# Refining a nanobody against a DUF1801 protein

The target is a DUF1801 domain-containing protein from Streptomycetaceae, possibly represented here by a single domain. Its site combines a polar loop, hydrophobic strand residues and helices rich in charged side chains.

Target sequence: MTDGTAGAPLERPARHSVLLELEREVAASPSDVFELLVHRIAPTNGQTHFGVYPDQLSAVLQGDWWYRGEFRVTSVPAGAKVSYAIVNVAQKKRRLGTWIGRKTVAAAPEGFARHLDRVEDELRRR

Starting nanobody: EVQLVESGGGLVQPGGSLTLSCAASGSNNPFNAMAWYRQAPGKKRELVAEITYYGSIYYMDSVKGRFTISRDNAKNSVYLQMNSLRAEDTAVYYCAAIYLIRIGDEYDHWGQGTLVTVSS

Computed backbone of the complex, before any changes:
């Protein structure tokens, strides 16, 4: 089935560098986790490209230069596993993009944990 | 230019209630997330409650069941109903907002703060 969504593509550009990969298990259904995660990360600024791929439980944020954020939820025996990757997709000045993005990368582990804590908190209240 | 303005702070007795409001101006797009932070003298600023555009809500543990956050997406405003107030709730309360959440991003629009004093 062809996805006609005009947003960030599911596949990375051929030229890219992976800057960070994180994962964490959540004791809840993969679809519930994915739904809440999408609601939390959906951009409202009108400038960031956003692709949502429900069949693959995947969502992608992509800026105009270097930043690509990839989220994927998979099924595991305890419930769900959320995977997050920061990918440098700059086609020009990619090393500068890596340097510019260094603070975002450094802050991402704590941010990832915080957002998943909030997803877990909301699921406990349901 | 986006500006956030808080109102509703004041002096209240323990067990009392206050409603904080935060209005945004200069914004053409709704924020993805809006939040209330507070900072007591000599302490670090802490997240009290957060609400996203699609209605996902978070509360810090000490305020659960006492505080209620809500927002009006059309007005780009956020509210905090504070009930059963305690002395430890005394702080300057700040409204915060953000359009885009990349993991690792912090709130980047802030109000000036409104003082809440809970005094016996």
């Amino acid at each position: 089935m062809t996805d006609g969504t005009a947003g960030a593509p599911l596949e990375r550009p051929a030229r890219h560098s992976v800057l960070l990969e994180l994962e964490r298990e959540v004791a809840a259904s993969p679809s519930d986790v994915f739904e809440l995660l999408v609601h939390r990360i959906a951009p409202t600024n009108g400038q960031t490209h956003f692709g949502v791929y429900p069949d693959q439980l995947s969502a992608v944020l992509q800026g105009d230069w270097w930043y690509r954020g990839e989220f994927r939820v998979t099924s595991v025996p305890a419930g769900a596993k959320v995977s997050y990757a920061i990918v440098n997709v700059a086609q020009k000045k990619r090393r500068l993009g890596t340097w510019i993005g260094r603070k975002t990368v450094a802050a991402a582990p704590e941010g990832f944990a915080r957002h998943l804590d909030r997803v877990e908190d909301e699921l406990r209240r349901r | 230019e986006v500006q956030l303005v808080e109102s509703g702070g004041g002096l209240v007795q323990p067990g009392g209630s206050l409603t904080l409001s935060c209005a945004a101006s200069g914004s053409n797009n709704p924020f993805n997330a809006m939040a209330w932070y507070r900072q007591a003298p000599g302490k670090k600023r802490e997240l009290v409650a957060e609400i996203t555009y699609y209605g996902s809500i978070y509360y810090m543990d000490s305020v659960k069941g006492r505080f209620t956050i809500s927002r009006d997406n059309a007005k780009n405003s956020v509210y905090l109903q504070m009930n059963s107030l305690r002395a430890e709730d005394t702080a300057v309360y700040y409204c915060a907002a953000i359009y885009l959440i990349r993991i690792g991003d912090e709130y980047d629009h802030w109000g000036q703060g409104t003082l809440v004093t809970v005094s016996s």

All structures and outcomes here are computed predictions, not measurements. Residues are numbered sequentially along each chain, without an antibody numbering scheme. Each candidate is built on and compared with the template, the best design so far.

## The binder's loops and the target's polar surface

N32Q+Y54R ranks worse than the starting template. In CDR1, N32 hydrogen-bonds to target A42 and T44; the longer glutamine reaches the backbone of target R40, I41 and A42 but loses the T44 bond. In CDR2, R54 keeps tyrosine's contacts with target H39 and A42 and adds a bond to the A42 backbone, while binder N29 loses its bond to target N45. New hydrogen bonds do not guarantee improvement.

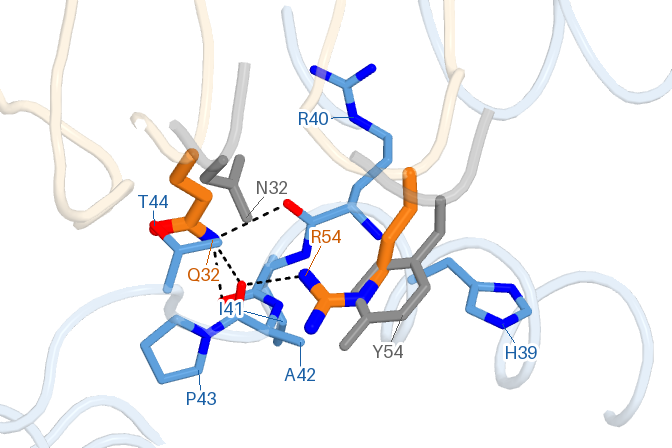
N32Q+Y54R, with old side chains in gray, new ones in orange and target H39 through T44 in blue. The close-ups each come from a single predicted structure, whose polar contacts are dashed; the text goes by what most predictions agree on, which may be fewer bonds.

N32A+E50L scores far below the template. Alanine removes the amide that bonds to target A42, and leucine removes the CDR2 charge that pairs with target R40 and R118. The candidate has no reliable placement, and either loss could be responsible.

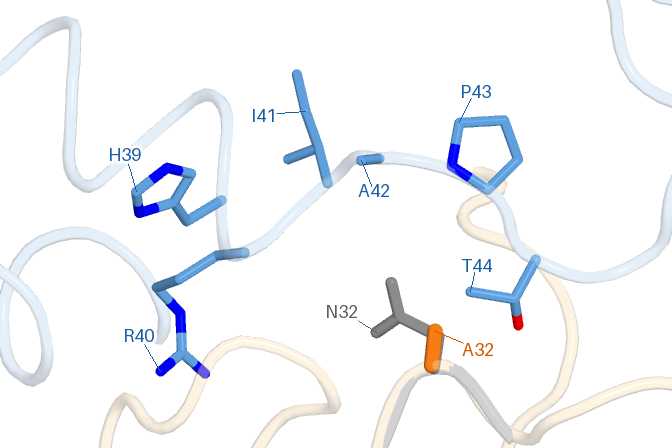
N32A, overlaid on the earlier design's pose, beside target H39 through T44.

Y58A+L100Y is expected to reduce affinity. Binder position 58 in CDR2 still touches target R118, and position 100 in CDR3 still meets target P43 and T48. One side chain shrinks and the other grows, but their unchanged partners leave the decline unexplained.

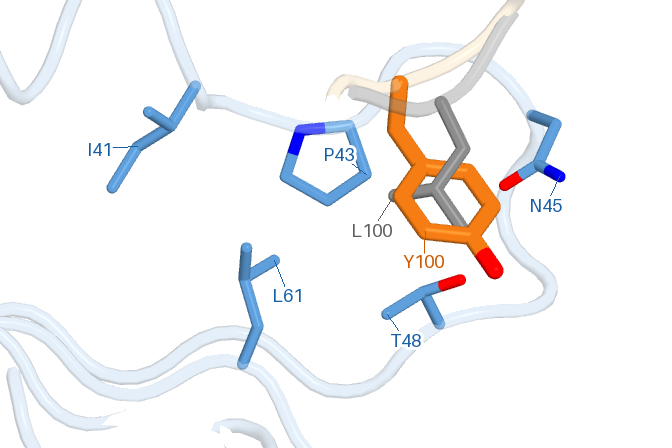
L100Y near target I41, P43, T48 and L61.

With Y53S+Y99Q, the design ranks worse. In the template, Y53 rests against target T44 and the backbone of Y99 hydrogen-bonds to it. The new binding geometry is uncertain; replacing both rings with smaller polar groups may remove support for this target loop.

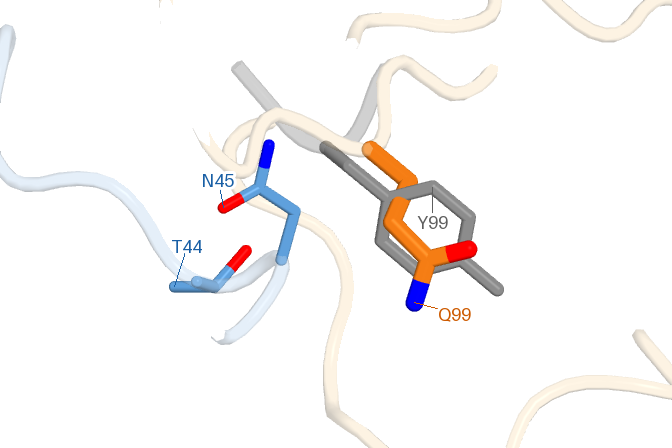
Y99Q, overlaid on the earlier design's pose, with target T44 and N45.

## The hydrophobic pocket and the surrounding rim

Y54R+I103L scores about level with the template, which is retained. Binder I103 sits in a pocket lined by target F71, Y84, A108, G111, F112 and H115. Leucine keeps the aromatic partners and reaches target L37, suggesting that a similar hydrophobic side chain fits. R54 adds hydrogen bonds to target H39, A42 and P43, but binder bonds to target T44 and N45 are lost, perhaps offsetting the gains.

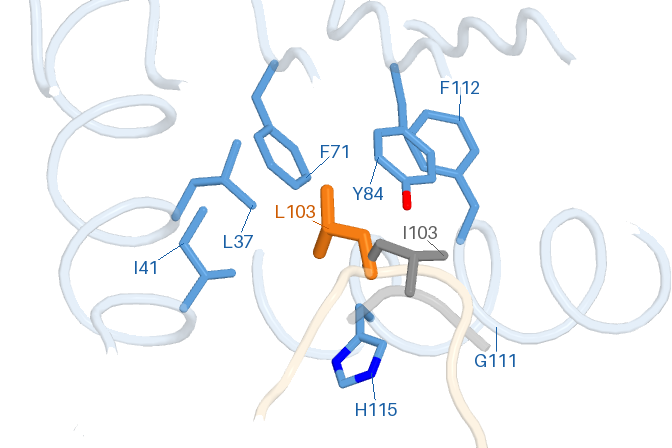
I103L among target L37, F71, Y84, F112 and H115.

N29Y+S56D ranks far worse. Binder N29 originally bonds to the backbone of target N45, and S56 to target E122. Aspartate could be repelled by that glutamate, and tyrosine may crowd the loop, but no dependable pose supports either explanation.

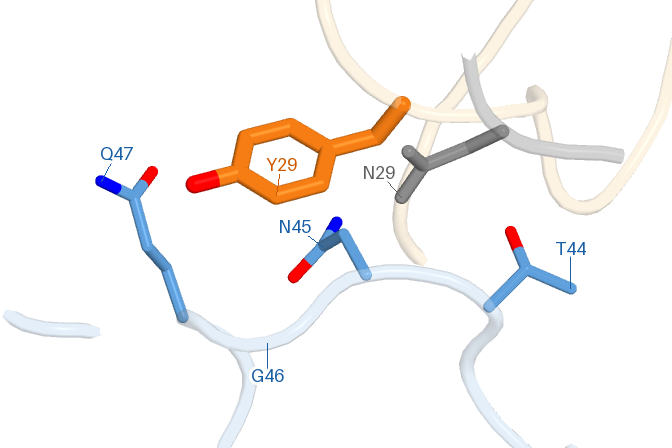
N29Y beside target T44 through Q47.

Y59A+D105R is expected to reduce affinity sharply. In the template, Y59 has no consistent target partner and D105 only grazes target T104 and R114, so direct contacts explain little. The candidate cannot be placed reliably, though reversing a negative charge near a target arginine is plausibly unfavorable.

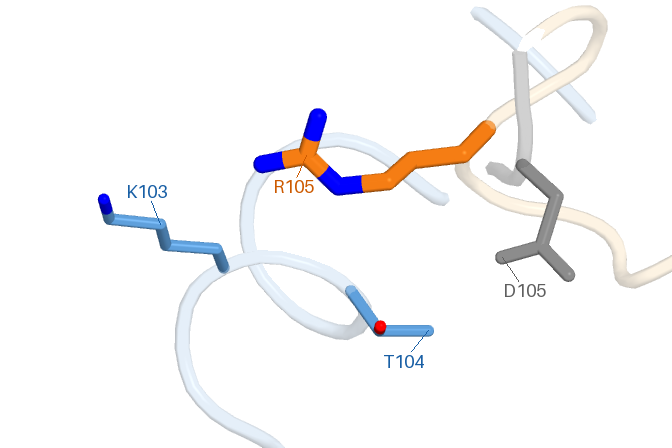
D105R near target K103 and T104.

N32V+Y54N scores far below the template. Valine cannot reproduce asparagine's side-chain bond to target A42, and N54 offers less surface than tyrosine to target H39 and A42. With the pose unresolved, a weaker hold on this stretch is only an inference.

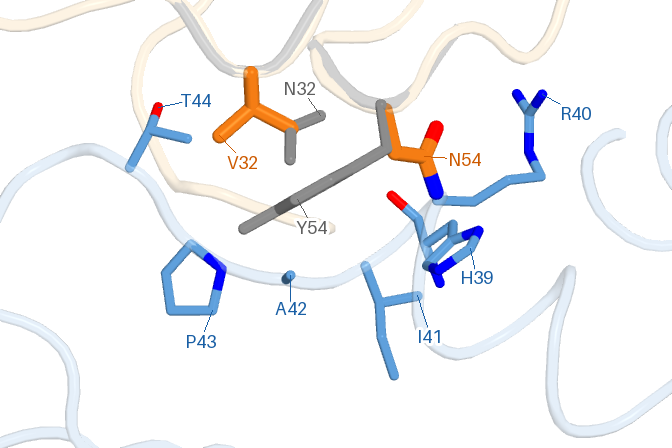
N32V+Y54N, overlaid on the earlier design's pose, with target H39 through T44.

P30A+R102G ranks worse. The backbone of binder P30 originally bonds to target T44, while R102 lies against target Y67. The candidate's placement is uncertain. Losing proline and introducing glycine could both loosen the binder's loops, and glycine leaves no side chain to meet Y67.

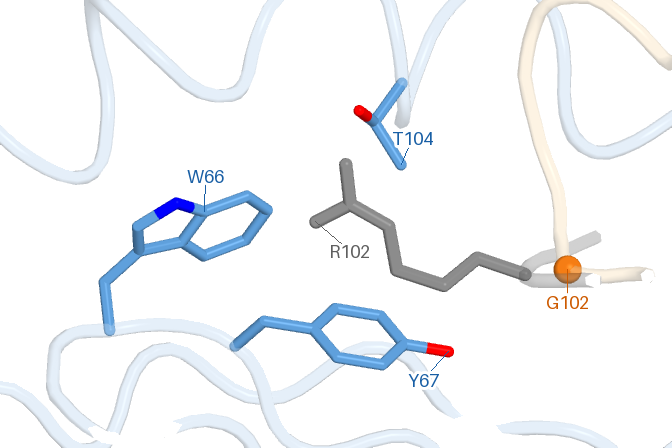
R102G near target W66, Y67 and T104.

For Y58G+G104Y, a large drop in affinity is predicted. Glycine removes the ring that meets target R118. Binder G104 lightly brushes target A107, A108 and G111, where a tyrosine may not fit against the helix, although no trustworthy pose emerges to show this.

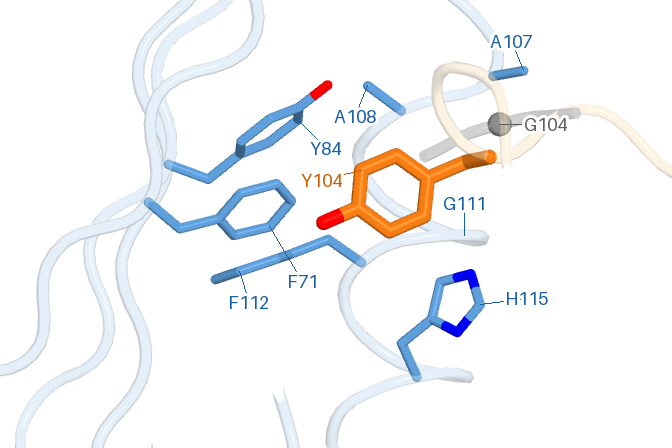
G104Y beside target A107, A108, G111 and F112.

## CDR3 and CDR2 around target H39 and I41

L100F+I101S scores above the template and replaces it. Binder position 100 moves from target P43 and T48 to I41 and L61, hydrophobic partners that suit a phenyl ring. S101 gives up isoleucine's contact with target H115 and only skims target T48 and Y67. Binder R102 gains contact with target T104, while Y99 loses its bond to target T44. Better burial at position 100 may explain the gain, but neither substitution is tested alone.

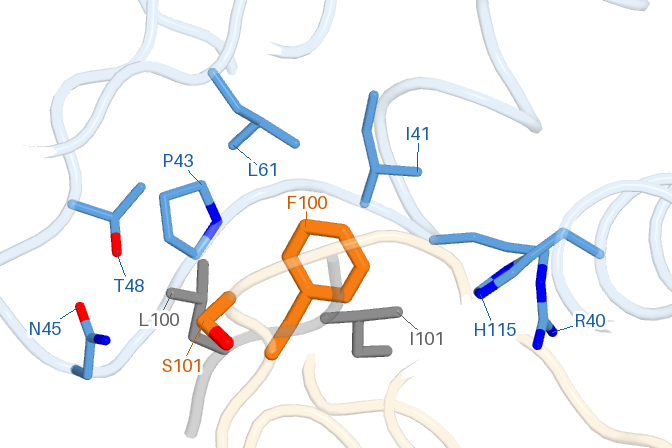
L100F+I101S with target I41, P43, T48, L61 and H115.

Y54R+Y58L ranks far worse than this new template. Before the change, Y54 contacts target H39 and A42, and Y58 lies along target R118 and D121. Afterward the binder has no reliable position. Leucine may be a poor replacement for a broad, polar-tipped ring on this charged helix.

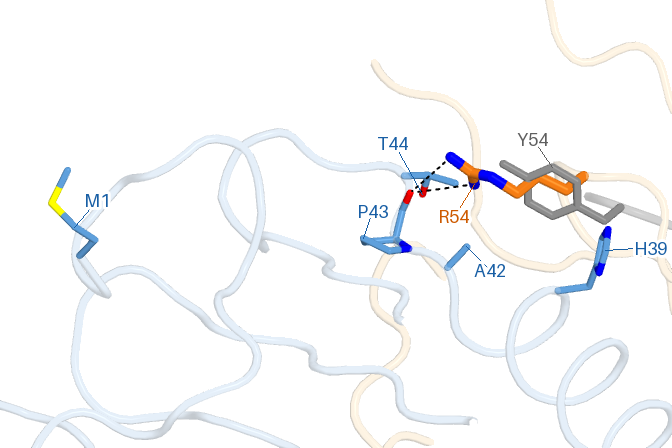
Y54R near target H39, A42, P43 and T44.

Y54R+Y107T is expected to enhance affinity, and both substitutions are carried forward. R54 keeps target H39 and A42 and also reaches target F50, an aromatic partner suited to arginine. Binder position 107 has no consistent contact before or after. The interface also shifts: binder L47 and E50 settle against target R118 as Y58 leaves it, while the K64 salt bridge to target D121 and the N32 bond to target T44 disappear. Since Y54R gives no gain in its other pairings, an indirect contribution from T107 is possible.

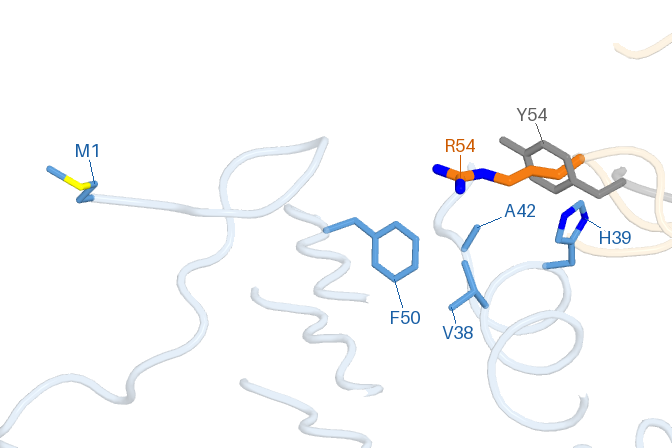
Y54R with target V38, H39, A42 and F50.

## The pocket and the target helices beside it

F31L+I103P scores far below the updated template. Binder position 31 loses its faint contact with target T44. Proline stays in the pocket but lacks isoleucine's contact with target L61 and its backbone bond to target Y67, and binder packing against target R40 and R118 also recedes. Proline's constrained backbone, with no amide hydrogen, may distort CDR3, though F31L could contribute too.

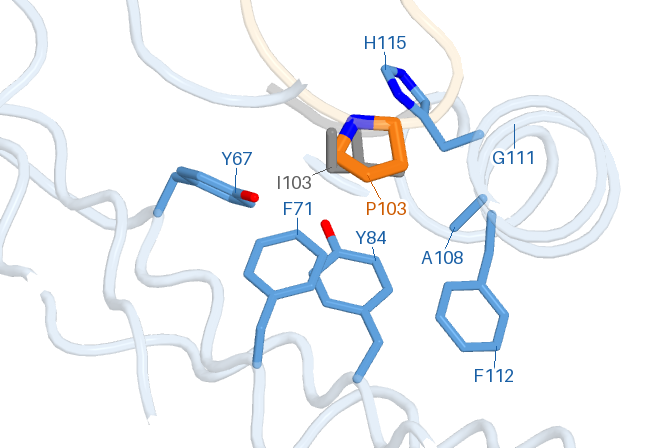
I103P among target Y67, F71, Y84, F112 and H115.

Y99E+D105G ranks worse. In this template, Y99 hydrogen-bonds to target N45 and D105 to target T104. Glutamate finds no steady partner, and glycine keeps only a marginal contact. Binder R102 picks up a bond to T104, but that apparently does not compensate, and R54 also loses target F50.

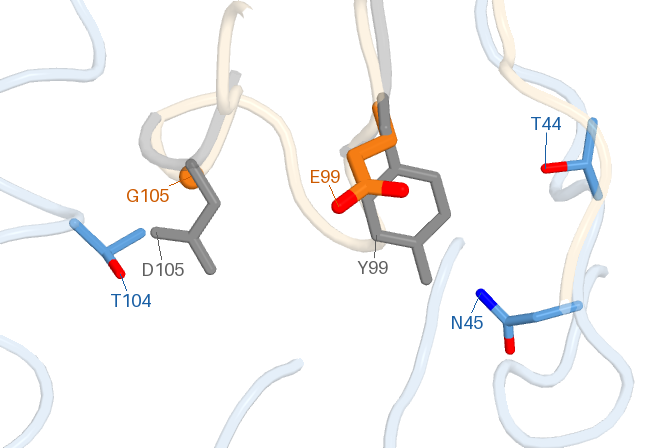
Y99E+D105G with target T44, N45 and T104.

Y58F+F100L is expected to reduce affinity greatly. Binder Y58 lies against target D121, E122 and R125 and hydrogen-bonds to R125; phenylalanine, lacking the hydroxyl, meets target R118 instead. L100 keeps target I41 but loses H115. Binder R54 also loses target F50, and I103 its bond to target Y67, while E106 gains a salt bridge to target R114. The hydroxyl at 58, the ring at 100 or both may matter.

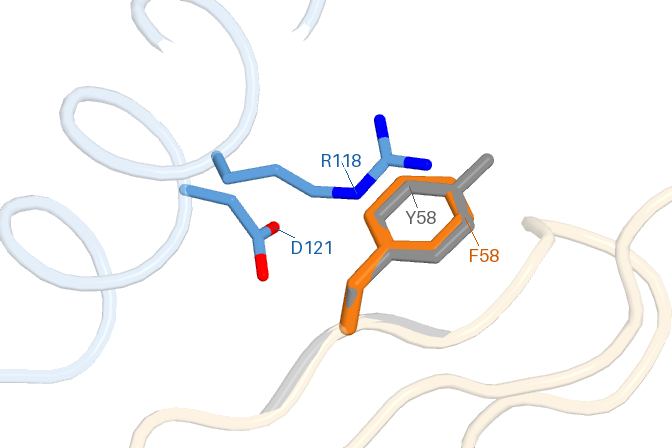
Y58F, with the old binder overlaid on the new pose, beside target R118 and D121.

## The interface as a whole

The best design carries Y54R+L100F+I101S+Y107T. It ranks far better than the start, and its interface is predicted with confidence.

Final nanobody: EVQLVESGGGLVQPGGSLTLSCAASGSNNPFNAMAWYRQAPGKKRELVAEITYRGSIYYMDSVKGRFTISRDNAKNSVYLQMNSLRAEDTAVYYCAAIYFSRIGDETDHWGQGTLVTVSS

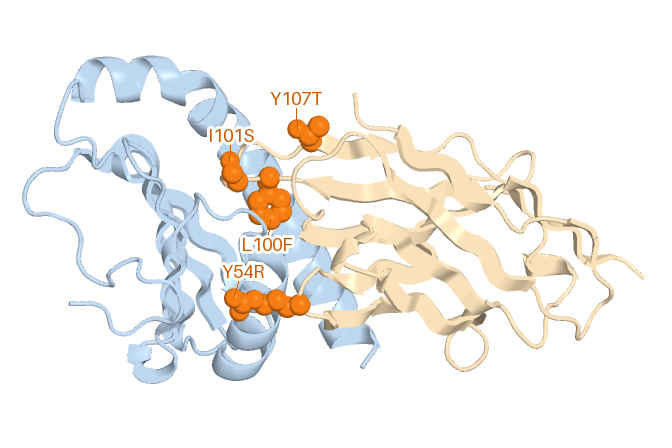
The final complex, with the target in pale blue, the binder in pale orange and side chains that differ from the start as orange spheres.

The predictions favor a hydrophobic CDR3 anchor: phenylalanine at binder position 100 against target I41 and H115, and a branched aliphatic residue at 103 against target F71 and Y84. Around it, they favor polar partners, with binder N32 bonding to target A42, Y99 to target N45 and D105 to target T104. In CDR2, the preferred arrangement has acidic E50 paired with target R40 and R118, tyrosine at 58 along the charged helix, and arginine at 54 reaching target F50, in a design that also has small polar residues at 101 and 107.

Because substitutions come in pairs, these individual preferences remain inferences. The predictions argue against replacing binder N32, Y58 or Y99, removing the negative charge at 50 or 105, or introducing an acid at 56, proline at 103 or bulk at 104.